The binder covers a patch of an acyl carrier protein from Nocardia, centred on a helix whose exposed hydrophobic side chains are bordered by acidic residues and a neighbouring loop. It is a nanobody (VHH), numbered sequentially along its chain and not by an antibody scheme. The complexes described here are models, so all structures and binding outcomes are predicted rather than measured.

The target sequence is MDTVEKIRVIVAEQSGRPLGDIGPYSDLMTDLGLDSLQIVEIFVQVEDACGVRIPEKDTAGWRTVGDIVNYVVAKVN

The starting nanobody is QVQLVETGGGLVQPGGSLRLSCTASGFTFSSYWMTWYRQAPGKQRELVAVIETDPNLANYTDSVRGRFTISRDNTKNMVYLQMNSLKPEDTAVYYCNVVLNDSWGQGTQVTVSS

At the outset, the binder's W33, L47, V50 and V99 gather around target V40. Its CDR2 meets target D35 and S36, while CDR3 reaches target F43 and the stretch from R53 to E56. Each design is made from, and compared with, the best one so far, called the template.

The first design makes the replacement N59->L in CDR2, where the asparagine rests against target D35 and hydrogen-bonds to target S36. The predicted consequence is that binding worsens, and the template stays. The variant cannot be placed reliably on the target. Leucine is similar in size but cannot make that hydrogen bond, which may explain the loss.

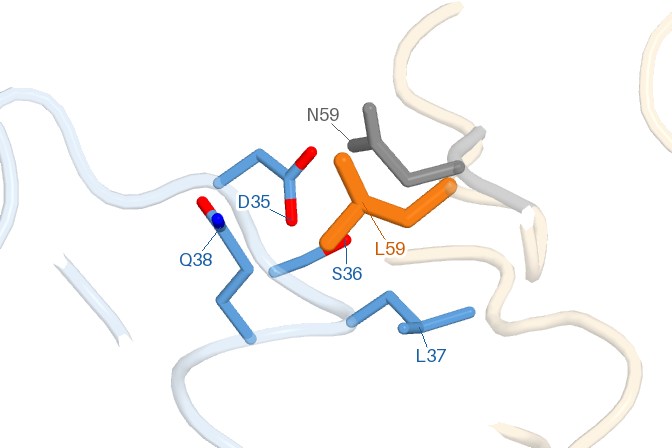
N59->L overlaid on the template's pose near target D35, S36 and L37, with the old side chain gray, the new one orange and target residues blue. Only one of the repeated predictions is pictured each time, with dashes for its possible hydrogen bonds; some don't hold up in repeat predictions, and the text doesn't count them.

In CDR3, V99->M replaces a valine lying against target V40 and E56. The variant's predicted binding outperforms the template's, and M99 is carried forward. The methionine keeps V40 and reaches target F43, while binder W33 gains target I39 and binder V98 gains E56. A longer, flexible side chain probably bridges the gap to the aromatic ring better.

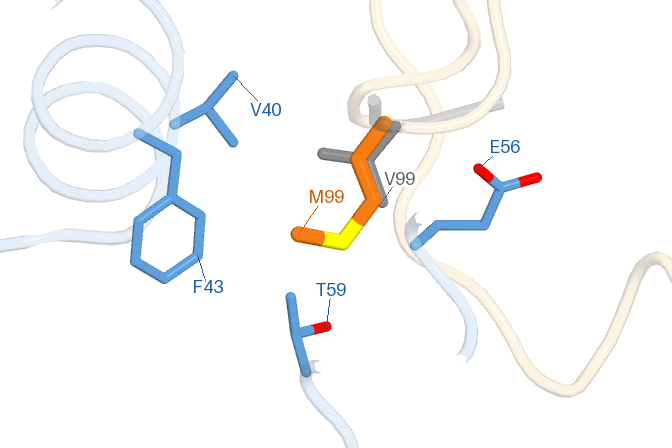
V99->M with target V40, F43 and E56.

Y32->S replaces a CDR1 tyrosine that leans on target E56. According to the structural model, it increases binding, and this design becomes the template. The serine only grazes E56, which binder M99 now contacts, and the contacts just gained by W33 and V98 disappear. Removing the ring may give the glutamate room to settle against CDR3.

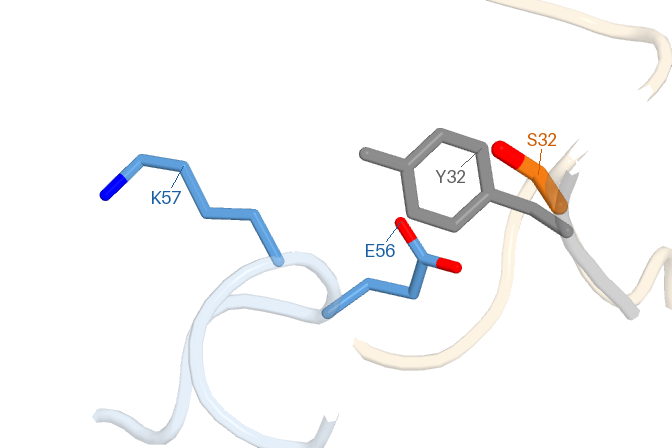
Y32->S with target E56 and K57.

N59->L is tried again on this template, where the asparagine still touches target D35 and bonds to S36. Predicted binding worsens greatly, and no dependable pose emerges. The improvements elsewhere apparently do not make this polar contact dispensable.

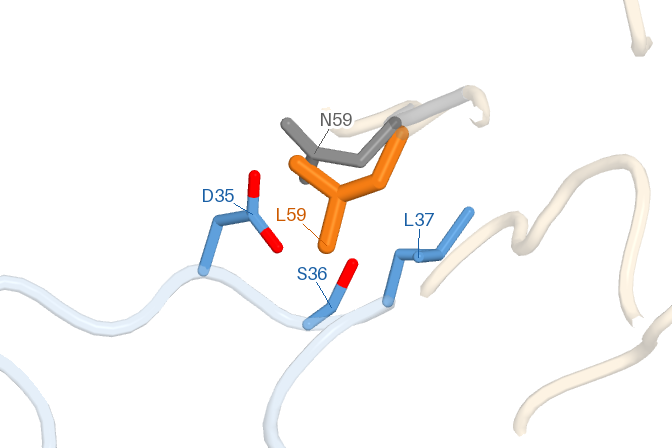
N59->L overlaid on the template's pose, with target D35, S36 and L37.

The next design combines E52->S, at a CDR2 residue resting on target S36, with N101->D, at a CDR3 residue that brushes target R53. Its predicted binding falls far below the template's. Shortening residue 52 could remove support for S36, but without a trustworthy pose or separate variants, neither replacement can be blamed alone.

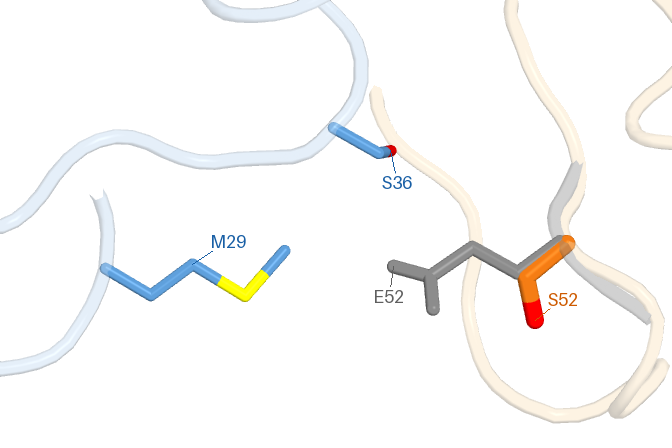
E52->S overlaid on the template's pose, with target M29 and S36.

L100->I alters a CDR3 leucine that lies against target F43, V44 and I54, and whose backbone hydrogen-bonds to target R53. In the model, it sharply decreases binding and leaves the pose uncertain. Isoleucine is just as hydrophobic, so the likelier problem is shape: it branches next to the backbone and may disturb the loop.

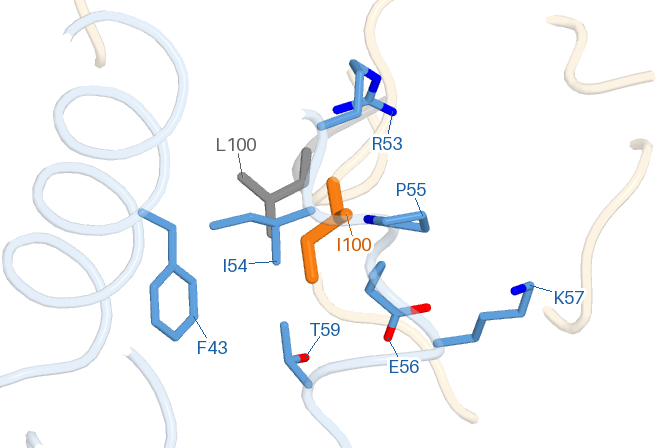
L100->I overlaid on the template's pose, with target F43, R53 and I54.

V50->M and N59->S together change a valine seated on target S36, L37 and V40 and the asparagine beside D35 and S36. The predicted result is much worse binding, with no reliable complex. Methionine may crowd the helix, and serine may be too short to reach S36, though the two effects cannot be separated.

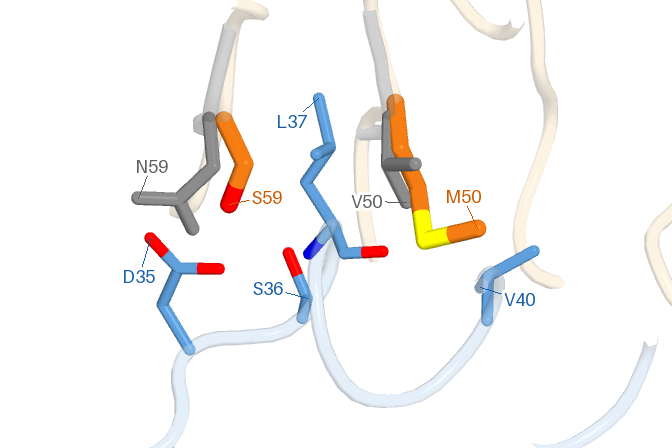
V50->M and N59->S overlaid on the template's pose, with target D35, S36, L37 and V40.

N101->D returns, now with D102->P. Binder N101 scarcely meets target R53, whereas D102 lies against it and forms a salt bridge. The variant's predicted binding far outperforms the template's, and both replacements are carried forward. D101 lightly touches target P55 and E56, and P102 has no lasting contact. Elsewhere, binder W33, T35 and V98 gain target I39, V40 and E56 respectively, while M99 loses V40 and L100 loses I54. The pair may reshape CDR3, with proline restricting the backbone, so that a better overall fit outweighs the lost salt bridge.

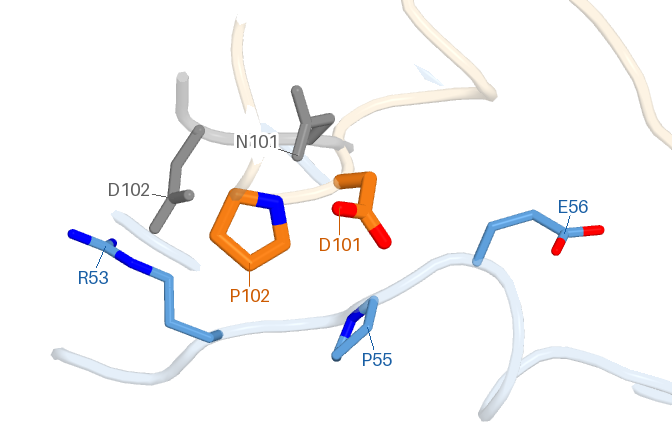
N101->D and D102->P with target R53, P55 and E56.

T35->A and N59->H replace the CDR1 threonine now touching target V40 and the asparagine bonded to target S36. According to the model, binding decreases greatly and no pose is well supported. Alanine offers less surface to V40, and histidine places its polar atoms differently from asparagine. Either could account for the loss.

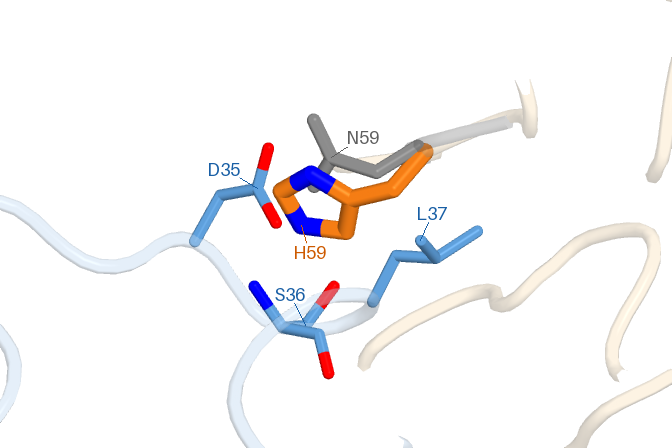
N59->H overlaid on the template's pose, with target D35, S36 and L37.

D101->A removes a carboxylate from a residue only marginally in contact with target P55 and E56. Predicted binding worsens greatly, and the binder cannot be positioned with confidence. Such faint contacts do not explain the result. The aspartate may instead help hold CDR3 in shape.

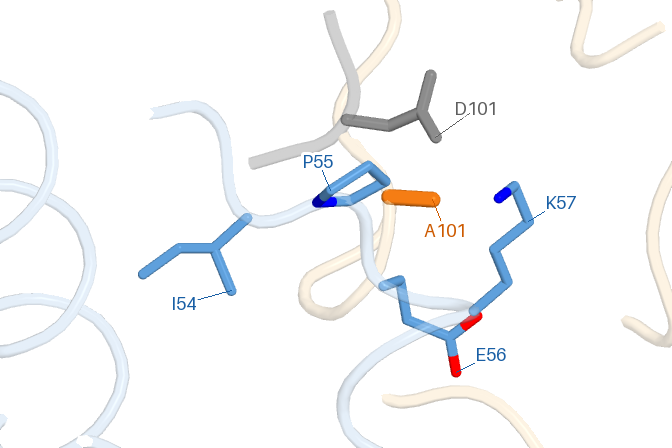
D101->A overlaid on the template's pose, with target P55 and E56.

L100->N replaces the leucine, which in this template rests on target F43, V44 and E47. The variant's predicted binding parallels the template's, and leucine is retained. Asparagine gives up F43 but keeps V44 and hydrogen-bonds to E47, while binder M99 regains target V40. It branches at the same carbon as leucine, so it may fit the same space and trade hydrophobic contact for a polar one.

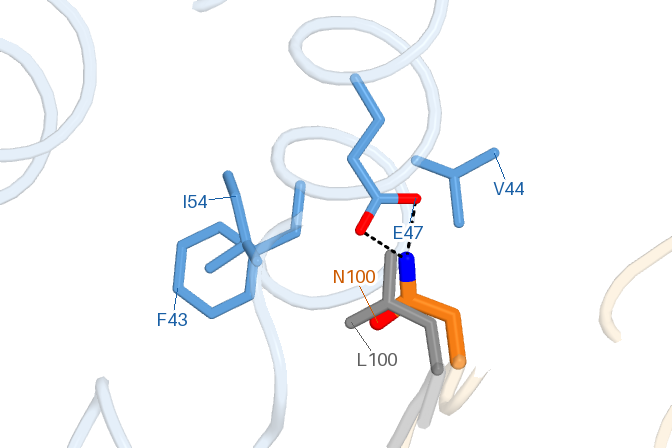
L100->N with target F43, V44 and E47.

S32->P replaces a serine that by now hydrogen-bonds to target E56. The model predicts a large decrease in binding and gives no credible pose. Proline has neither a hydroxyl nor a backbone NH to donate, and it may also distort CDR1.

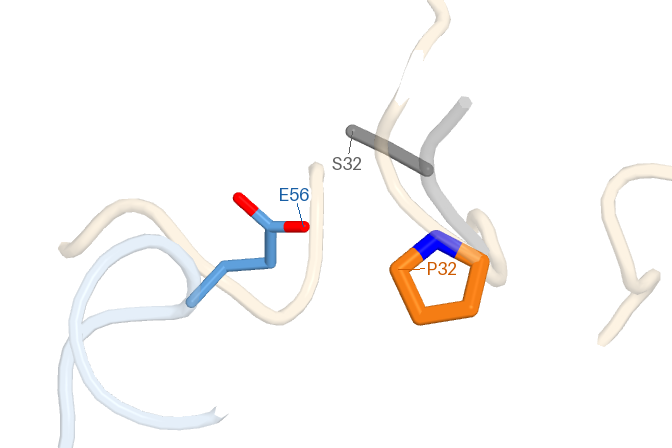
S32->P overlaid on the template's pose, with target E56.

M99->V restores the original residue where methionine contacts target F43 and E56. The predicted consequence is far worse binding. Valine touches V40 and E56 but misses F43. Binder L100 shifts from target E47 to I54, P102 meets target R53, and T35 loses V40. This partial return to the earlier arrangement suggests that methionine's reach helps seat the whole loop.

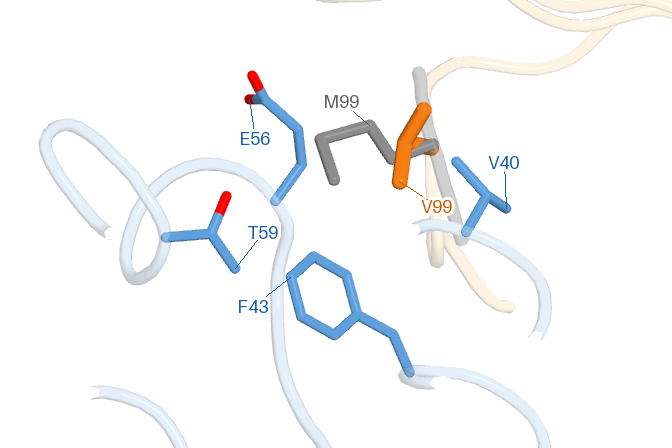
M99->V with target V40, F43 and E56.

W33->F is paired with L100->I. The CDR1 tryptophan spans target M29, S36, I39 and V40, and the leucine lies on target F43, V44 and E47. This variant's predicted binding greatly underperforms the template's, and its pose is unresolved. A smaller ring might cover less of the helix, but L100->I is unfavorable by itself on an earlier template, so the cost of phenylalanine is unknown.

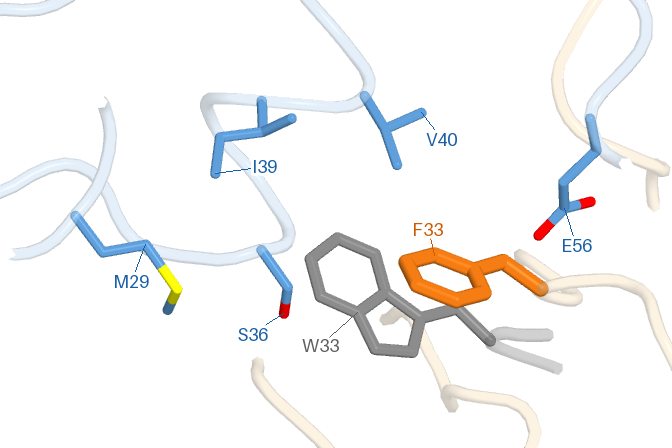
W33->F with target M29, S36, I39 and V40.

S32->K and D101->N change the serine bonded to target E56 and the aspartate skirting target P55 and E56. According to the model, binding decreases steeply, with no dependable pose. A positive charge near E56 looks attractive, but lysine may be too long here, or the loop may need its aspartate. The combination cannot distinguish these explanations.

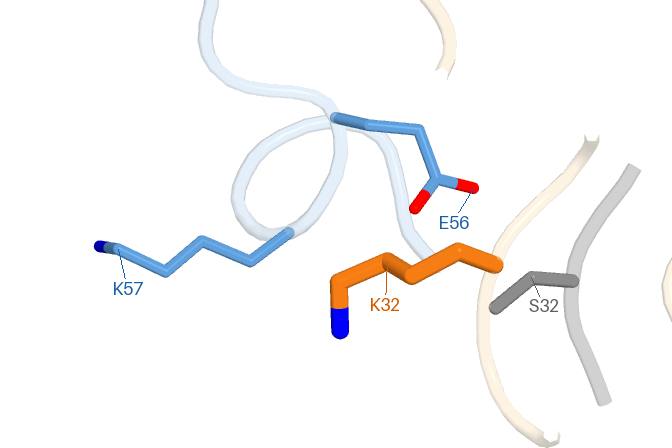
S32->K with target E56 and K57.

V50->Y puts an aromatic ring in place of the valine against target S36, L37 and V40. Predicted binding worsens greatly, and the complex cannot be modelled reliably. The helix probably lies too close to accept a large side chain, which would also fit the earlier design containing M50.

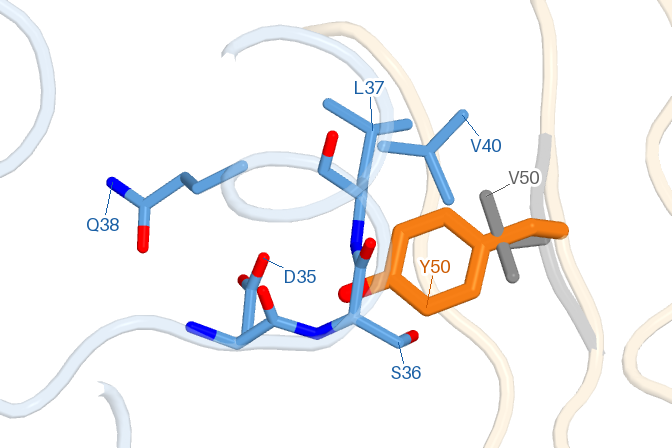
V50->Y overlaid on the template's pose, with target S36, L37 and V40.

S31->I, at a CDR1 serine that just brushes target E56, accompanies L100->I, at the leucine on target F43, V44 and E47. The variant's predicted binding falls far short of the template's, and no convincing pose is found. Isoleucine at 100 is again a sufficient possible cause, so little is learned about position 31.

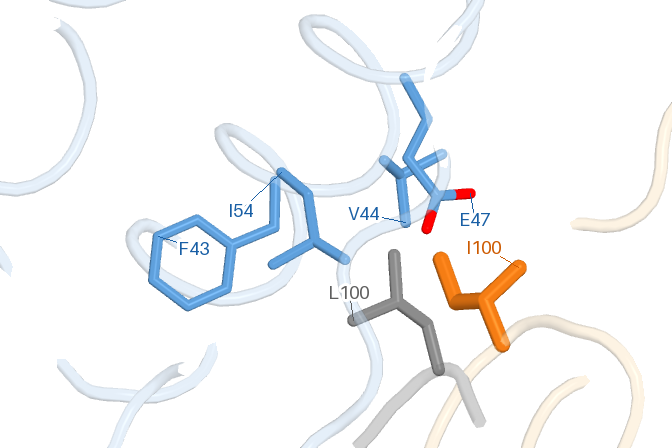
L100->I overlaid on the template's pose, with target F43, V44 and E47.

L100->E introduces a charge where the leucine meets target F43, V44 and E47. In the structural model, it greatly decreases binding and leaves the placement uncertain. Unlike neutral asparagine, glutamate would probably repel E47 and be costly to bury against the hydrophobic residues.

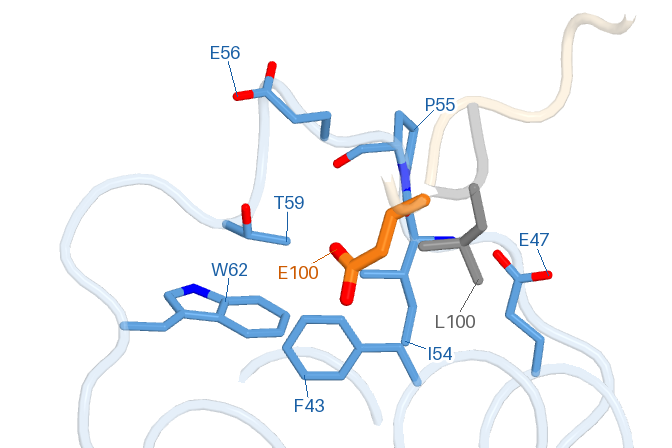
L100->E overlaid on the template's pose, with target F43, E47 and E56.

M99->L exchanges the methionine on target F43 and E56 for a branched side chain of similar volume. The predicted consequence is much worse binding. Leucine keeps E56 but, like valine, misses F43, suggesting that length and flexibility matter more here than hydrophobicity alone.

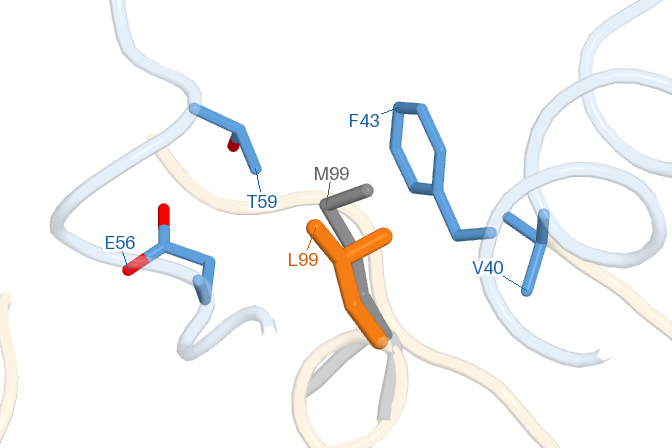
M99->L with target V40, F43 and E56.

The best design overall carries Y32->S, V99->M, N101->D and D102->P. It is predicted to bind far better than the starting nanobody, although its modelled interface is only moderately certain.

Its sequence is QVQLVETGGGLVQPGGSLRLSCTASGFTFSSSWMTWYRQAPGKQRELVAVIETDPNLANYTDSVRGRFTISRDNTKNMVYLQMNSLKPEDTAVYYCNVMLDPSWGQGTQVTVSS

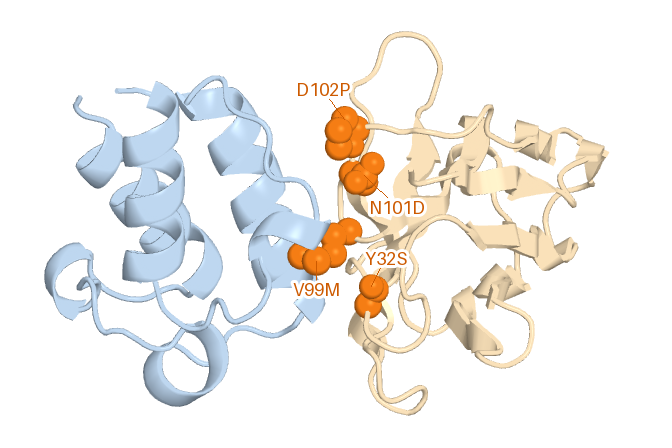
The final complex, with the target pale blue, the binder pale orange and side chains that differ from the start shown as orange spheres.

The predictions favor a binder that covers the target's hydrophobic helix with closely fitted side chains. Binder W33, T35, L47 and V50 surround target V40, with a compact residue preferred at 50, though the other three are not varied alone. Methionine at 99 reaches target F43 where valine and leucine do not. Position 100, facing target V44 and E47, accepts leucine or asparagine, but not isoleucine or glutamate.

At the edges, the predictions favor neutral hydrogen-bonding residues: N59, alongside E52, at target S36, and a small serine at 32 for target E56. They also favor D101 with P102, probably for the shape of CDR3, over the original pair and its salt bridge to target R53. The changes to avoid are bulk at 50, proline at 32, branched hydrophobic residues at 99, a negative charge facing target E47, and loss of N59 or D101.